# A nanobody against the Trp-bearing surface of FliT

A tryptophan sits just past a short glycine-aspartate loop in the target, the flagellar biosynthesis protein FliT from Oxalobacteraceae. That loop and nearby helices form the site for a 113-residue nanobody. All structures and binding outcomes here come from computation, and none has been measured.

Target sequence: MTPQLELMECYEQIAPLTGRMLERARAGDWDALVILGQQFRSFVERLKGIELPAPLEPSQLMRKHNLLSRILADDAEIRDIVAPELAQLSSLLGNMHRQQHLNHAYGQ

Starting nanobody: EVQLVESGGGVVQPGGSLRLSCVASRIIVSSNRMAWYRQTPGNQRDWLATILPDGRTNYADSVKGRFTVSRDNAKNTVYLQMNSLRPEDTALYYCRDISKDYWGQGTLVTVSS

Computed backbone of the complex, before any changes:
């Protein structure tokens, strides 16, 4: 598989995954959200390891932009939903880890 | 030992209304995250609505504005008020205690002329 196709496959998998994550967040199903978050992190780590030898084709760039827009919108809404529940949540995308709460906003 | 018993399903015409009930035993519905789901043949269960212990509610886009989740703590019961029903709302409806991951047996809703 070429690096360009491997990168696009990752985005094609991540976008529906963030949709399922958003549904779990809206439902209040934190345990299922954590499980999906682990899968999300795995794809992001795979993406970070891909180096492109040449630019994406114009159609791939357009598709990537559309997928990324969906991913970022889902991520923003997930964060808004889970922020009030921070004291009871385990880390979800690496951004809500318990140690991050020690930035003095959540401490005693 | 936990039991969730749904009731109130039936046959209703399009545009009609139904109120589903979920009576719980051996849990306290006001202490747990309680939700409604539905399932059509050949598909996974779809989340519809949640009521949190503090009373906040959330809804799937497909039912927002038409369905309302509520509870009666004295009766240990969760409700789903379904208005403006459509044929695509035909499904088996489940109550779930998300906090304990228990499901009811379901109640059938058929929306048909």
């Amino acid at each position: 598989m070429t690096p360009q196709l491997e990168l696009m496959e990752c985005y094609e998998q991540i976008a529906p995954l963030t949709g399922r994550m958003l549904e779990r967040a809206r439902a209040g199903d934190w345990d299922a959200l954590v499980i999906l978050g682990q899968q999300f992190r795995s794809f992001v780590e795979r993406l970070k390891g891909i180096e492109l030898p040449a630019p994406l084709e114009p159609s791939q760039l357009m598709r990537k932009h559309n997928l990324l827009s969906r991913i970022l919108a889902d991520d923003a809404e997930i964060r808004d939903i889970v922020a009030p529940e921070l004291a009871q949540l385990s880390s979800l995308l690496g951004n809500m880890h318990r140690q991050q709460h020690l930035n003095h906003a959540y401490g005693q | 030992e936990v039991q969730l018993v749904e009731s109130g399903g039936g046959v209703v015409q399009p545009g009609g209304s139904l109120r589903l009930s979920c009576v719980a035993s051996r849990i306290i519905v006001s202490s747990n995250r309680m939700a409604w789901y539905r399932q059509t043949p050949g598909n996974q269960r779809d989340w519809l609505a949640t009521i949190l212990p503090d009373g906040r509610t959330n809804y799937a886009d497909s039912v927002k504005g038409r369905f309302t989740v509520s509870r009666d703590n004295a009766k240990n019961t969760v409700y789903l008020q379904m208005n403006s029903l459509r044929p695509e709302d035909t499904a088996l409806y489940y109550c779930r205690d998300i906090s304990k991951d228990y499901w009811g047996q379901g109640t059938l809703v058929t929306v048909s002329s």

Numbering runs sequentially along each chain, without an antibody scheme. Each candidate is compared with its parent, the best design so far.

At the start, the binder's Arg33, Thr50 and Asn58 hydrogen-bond to the target backbone at Gly28, Ala27 and Arg26, respectively. Binder Trp47 rests against target Arg26 and Ala27, and binder Ile98 against target Asp29. Salt bridges join binder Arg56, Asp61 and Arg96 to target Glu85, Arg26 and Asp29, in that order.

## CDR1 and CDR2

With arginine 33 to glutamine and arginine 56 to lysine in place, predicted binding is far weaker than for the parent. In the parent, binder Arg33 in CDR1 bonds to target Gly28 and lies against Trp30, while Arg56 in CDR2 pairs with target Glu85. The candidate has no reliable pose, and either mutation could be responsible.

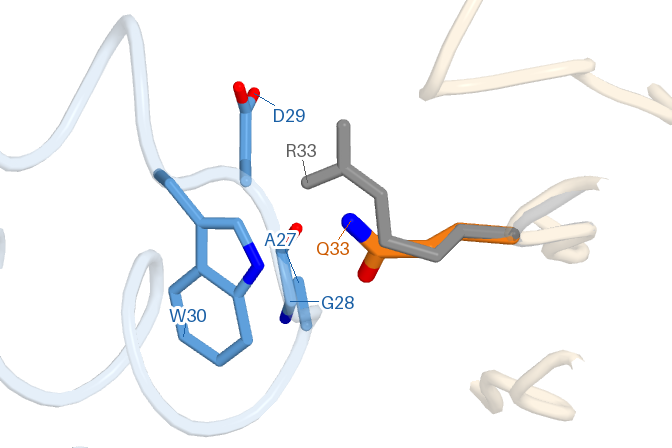
Arginine 33 to glutamine, overlaid on the parent's pose near target Gly28 and Trp30, with the old side chain gray, the new one orange and target residues blue. Only one of the repeated predictions is pictured each time, with dashes for its possible hydrogen bonds; the discussion ignores those that don't recur across predictions.

Once arginine 33 to serine is introduced alone, the modelled interaction weakens sharply. No dependable pose emerges. Serine is probably too short to reach the target's Gly28 backbone or cover its Trp30 ring.

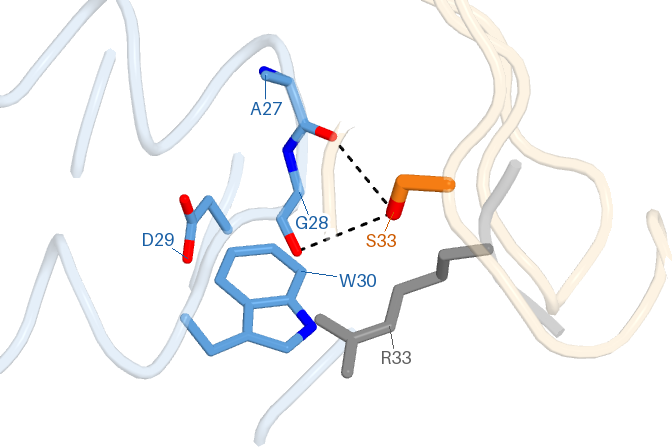
Arginine 33 to serine, beside target Gly28 and Trp30.

After proline 53 to threonine and aspartate 54 to asparagine, the predicted affinity is higher. Neither old CDR2 residue touches the target steadily. Now both backbones bond to target Glu85, and Thr53 also rests against it and hydrogen-bonds to Glu85 and Gln88. Replacing proline frees a backbone NH, and removing aspartate may ease repulsion from the glutamate, though the effects are not separated.

The pose shifts too. Binder Arg56 now meets target Glu77 and Ile81, and binder Arg33 settles against Gly28, while binder Asp61 loses its salt bridge and Ile98 leaves target Asp29. This candidate becomes the parent.

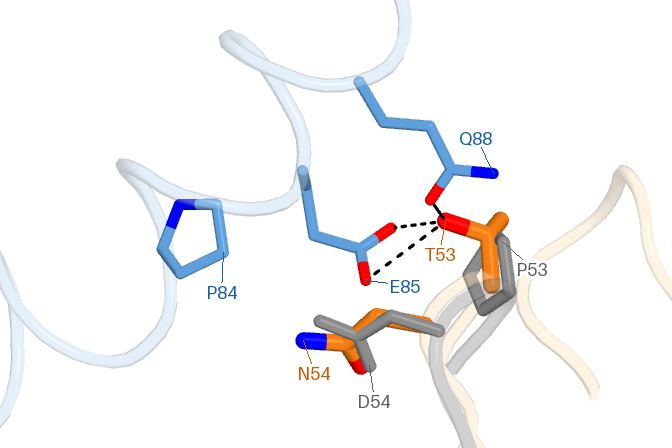
Proline 53 to threonine and aspartate 54 to asparagine near target Glu85 and Gln88, with the old binder overlaid on the new pose.

Computed binding strength for the candidate with arginine 33 to lysine and threonine 50 to tyrosine seems far lower than for the parent. Its placement is uncertain. Lysine lacks arginine's flat bonding group, and tyrosine may crowd the spot where binder Thr50 meets target Ala27.

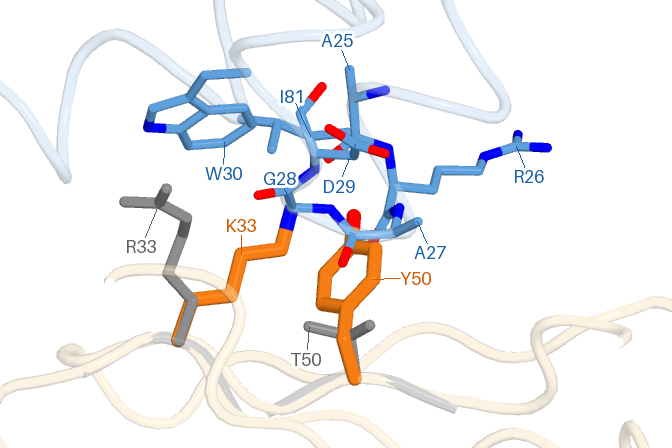
Arginine 33 to lysine and threonine 50 to tyrosine, overlaid on the parent's pose near target Ala27, Gly28 and Trp30.

## CDR3 and CDR2

Isoleucine 98 to valine renders the binder more potent in the prediction. In this CDR3 position, isoleucine touches target Gly28, whereas valine touches Asp29. The smaller side chain may fit the loop more comfortably, but the contacts offer little explanation. Val98 is carried forward.

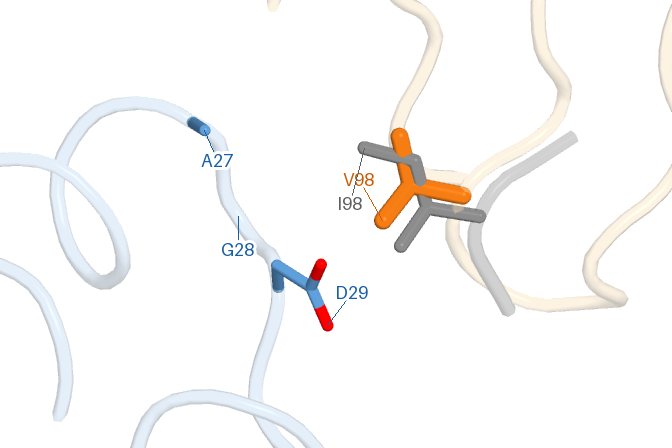
Isoleucine 98 to valine, beside target Gly28 and Asp29.

With threonine 53 to proline and valine 98 to isoleucine in place, binding is expected to be much weaker. Binder residue 98 still touches target Asp29, but Pro53 gives up the bonds to target Glu85 and Gln88. Binder Asn54 loses its backbone bond, and Arg33 and Asn58 lose some packing. The Glu85 network is a plausible cause, although both mutations reverse earlier changes.

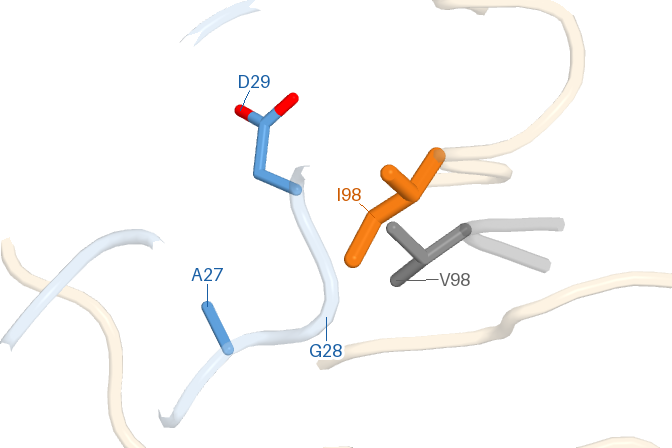
Valine 98 to isoleucine, beside target Gly28 and Asp29.

## The surface between target Arg26 and Glu85

Once arginine 33 to leucine and leucine 52 to tryptophan are introduced, the predicted interaction weakens greatly. The model cannot place this binder with confidence. Leucine cannot supply the side-chain bond to target Gly28, and tryptophan adds considerable bulk where Leu52 of CDR2 leans on target Glu85.

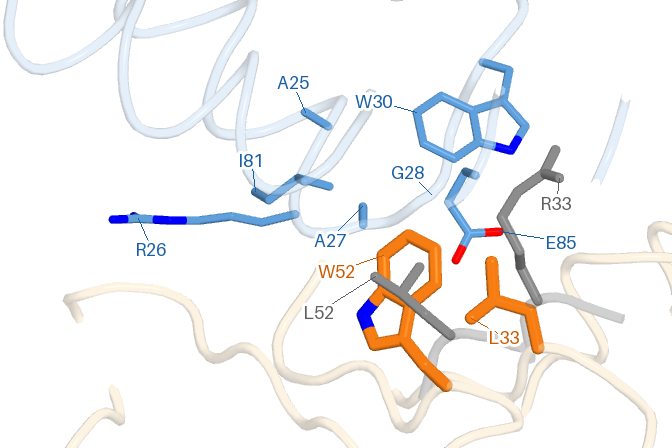
Leucine 52 to tryptophan and arginine 33 to leucine, near target Gly28, Trp30 and Glu85.

After leucine 52 to tyrosine, the computed affinity is lower. The ring keeps contact with target Glu85 and reaches Ile81, and the tyrosine bonds to the target backbone at Ala25 and Arg26. However, binder Asn58 loses its own bond to Arg26, so the two side chains may be competing. The parent keeps Leu52.

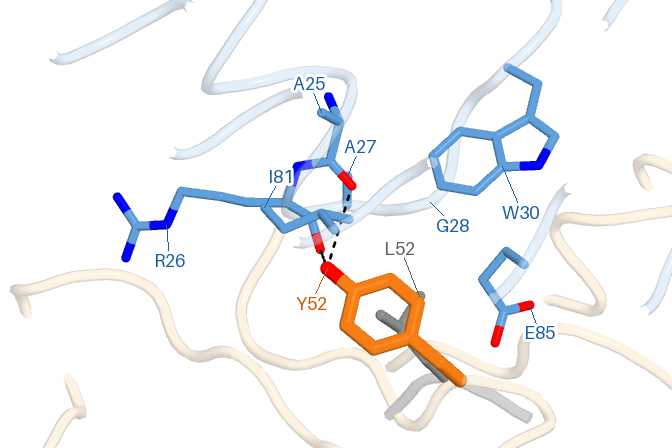
Leucine 52 to tyrosine, among target Ala25, Arg26, Ile81 and Glu85.

Predicted binding strength for the candidate with arginine 33 to phenylalanine and arginine 56 to aspartate seems far below the parent's. No trustworthy pose results. Phenylalanine has no side-chain donor for target Gly28, and aspartate puts a negative charge where Arg56 pairs with target Glu77.

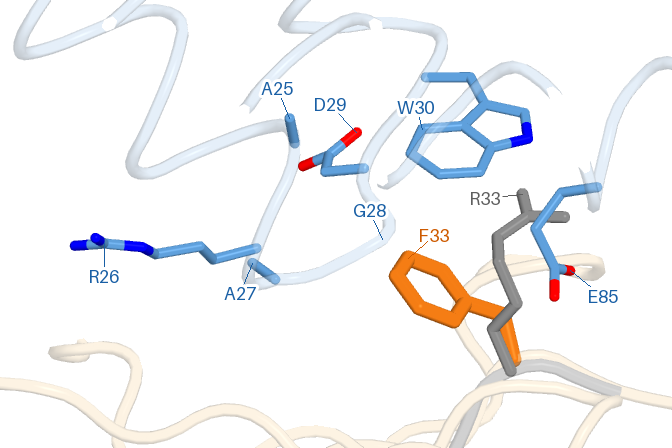
Arginine 33 to phenylalanine, overlaid on the parent's pose near target Gly28, Trp30 and Glu85.

Leucine 52 to isoleucine renders the binder much less potent in the model. Leucine rests against target Glu85, but its isomer yields no settled pose. Branching closer to the backbone might disturb CDR2, although the contacts do not explain so large a drop.

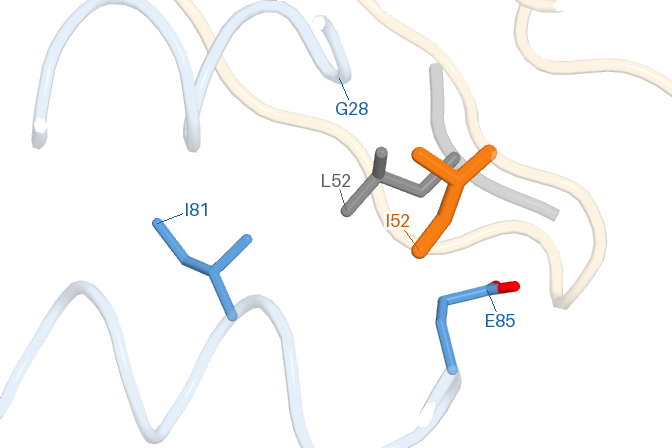
Leucine 52 to isoleucine, near target Ile81 and Glu85.

With arginine 33 to lysine and arginine 56 to valine in place, predicted binding is far weaker, and the pose is unresolved. Valine cannot form the salt bridge to target Glu77. Lysine preserves the charge at binder position 33, but that is not enough in this combination.

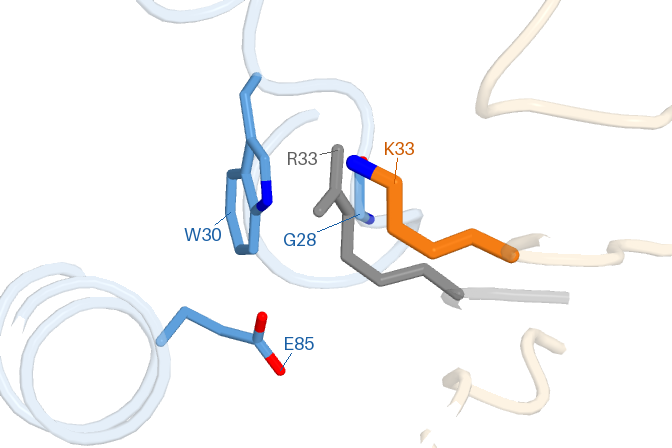
Arginine 33 to lysine, near target Gly28, Trp30 and Glu85.

Once arginine 33 to serine and threonine 50 to glutamate are introduced, the computed interaction weakens drastically. Both old residues bond to the target backbone, at Gly28 and Ala27, and the candidate has no convincing pose. Serine alone has a similar effect on the starting design, so this says little about glutamate.

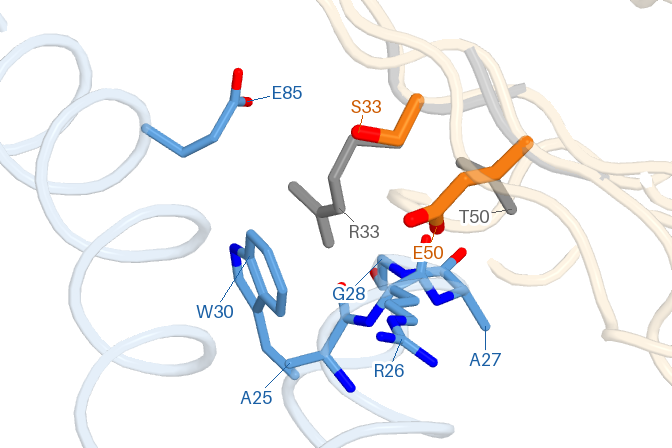
Arginine 33 to serine and threonine 50 to glutamate, overlaid on the parent's pose near target Ala27, Gly28 and Trp30.

After asparagine 58 to proline and arginine 96 to isoleucine, the expected affinity is much lower. Pro58 in CDR2 still touches target Arg26 but no longer bonds to its backbone, which binder Thr50 now does. Ile96 in CDR3 has no steady contact, so the salt bridge to target Asp29 disappears. Either loss may contribute, as may proline's constraint on the binder backbone.

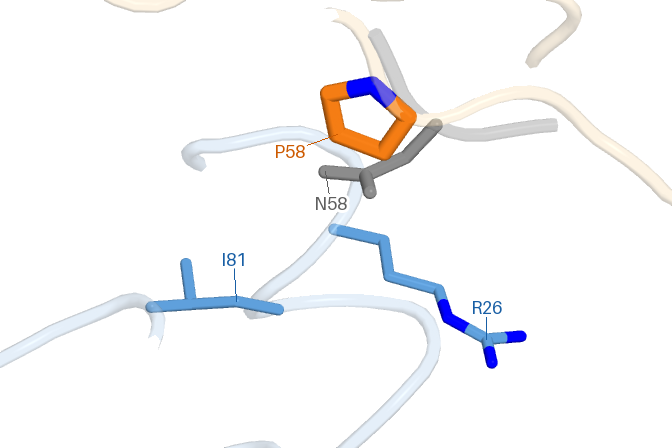
Asparagine 58 to proline, beside target Arg26 and Ile81.

Modelled binding strength for the candidate with leucine 52 to tyrosine and asparagine 58 to tyrosine seems higher than for the parent. Tyr52 extends leucine's Glu85 contact across target Gly28, Trp30 and Ile81, and hydrogen-bonds to Trp30 and the Ala25 backbone. Tyr58 gives up asparagine's backbone bond and lies against target Arg26 and Ile81. Binder Arg33 gains packing and a salt bridge with target Glu85, while binder Asn54 loses its bond there.

Tyr52 alone lowers predicted binding on this same parent, so Tyr58 makes the difference, perhaps by letting its neighbour settle against the target's Trp30. Tyr58 is not tried alone. Both mutations are carried forward.

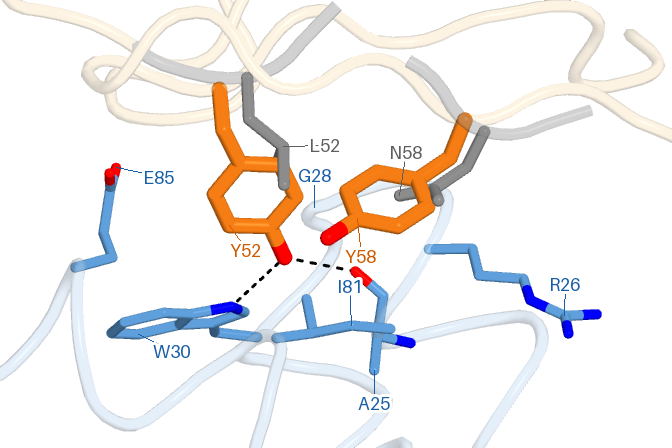
Leucine 52 to tyrosine and asparagine 58 to tyrosine, among target Ala25, Arg26, Trp30, Ile81 and Glu85.

Arginine 33 to asparagine renders the binder far less potent in the prediction. The short, neutral side chain only grazes target Trp30 and Glu85, losing the Gly28 bond and the salt bridge. Binder Tyr52 also loses its bond to Trp30, and Thr53 its bonds to Glu85. New bonds from binder Tyr52 and Arg56 to the target backbone at Gly28 and Asp80 apparently cannot compensate.

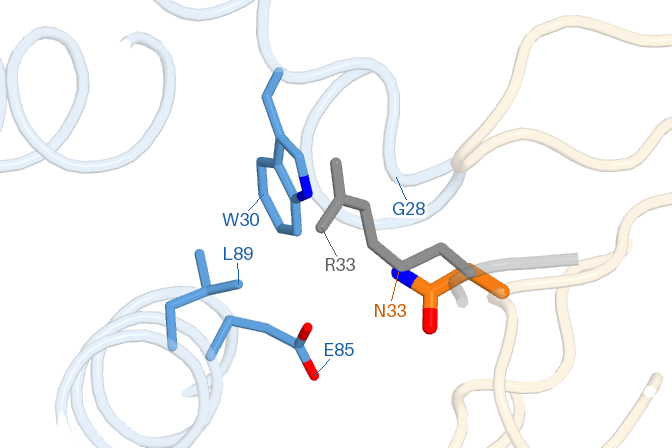
Arginine 33 to asparagine, near target Gly28, Trp30 and Glu85.

With tyrosine 52 to phenylalanine and tyrosine 58 to tryptophan in place, computed binding is weaker. Phe52 keeps the ring contacts and adds target Arg26, but has no hydroxyl to bond with Ala25 or Trp30. Trp58 touches the same target residues as tyrosine. The missing hydroxyl is the likelier cause, though it is not isolated.

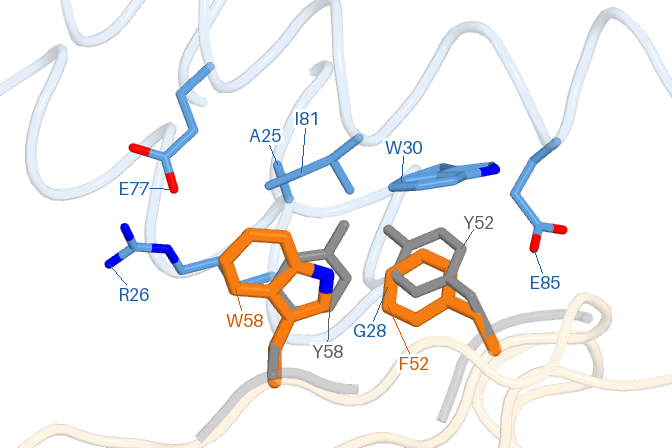
Tyrosine 52 to phenylalanine and tyrosine 58 to tryptophan, near target Ala25, Arg26, Trp30 and Ile81.

## CDR3

Once aspartate 101 to glycine is introduced, the predicted interaction stays about the same. Neither residue touches the target steadily. Binder Arg56 gains a bond to the target's Asp80 backbone without evident benefit, and the parent stays.

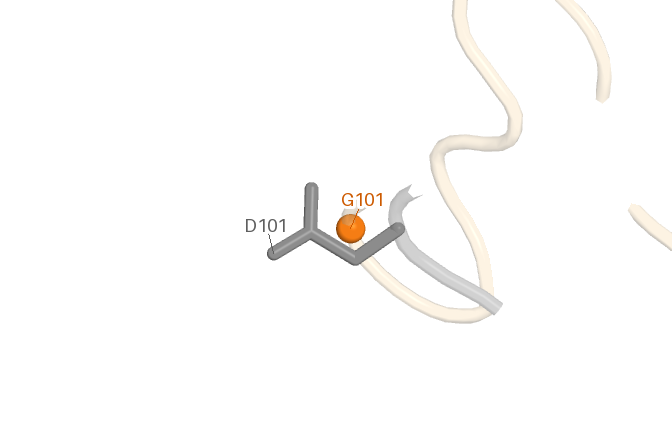
Aspartate 101 to glycine, with no target residue close enough to be drawn.

## The resulting interface

The best design carries Tyr52, Thr53, Asn54, Tyr58 and Val98. It is predicted to bind far better than the starting nanobody, with moderate confidence in the modelled interface.

Final nanobody: EVQLVESGGGVVQPGGSLRLSCVASRIIVSSNRMAWYRQTPGNQRDWLATIYTNGRTYYADSVKGRFTVSRDNAKNTVYLQMNSLRPEDTALYYCRDVSKDYWGQGTLVTVSS

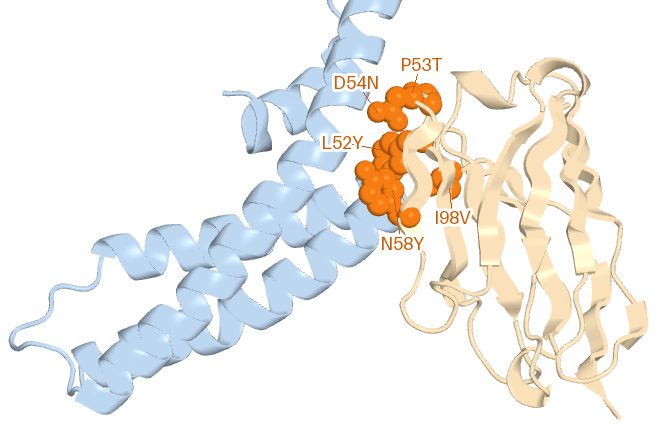
The final complex, with the target pale blue, the binder pale orange and side chains that differ from the start as orange spheres.

The predictions favor arginine at binder position 33, where one long, charged side chain reaches the target's Gly28 backbone, Trp30 and Glu85. They favor tyrosines at binder positions 52 and 58 as a pair, both covering target Ile81, with Tyr52 bonding to Ala25 and Trp30. Target Glu85 and Gln88 appear to suit a small hydrogen-bonding residue at binder position 53, here threonine alongside Asn54. Valine is preferred over isoleucine at binder position 98, against the target loop. Binder Trp47 and Thr50 complete the contact around target Ala27.

The predictions argue against replacing binder Arg33, and against isoleucine at 52 or tyrosine there without its partner. Proline at 53 or 58 and replacements of binder Thr50, Arg56 or Arg96 also fare poorly, though only in combinations that leave their own effects uncertain.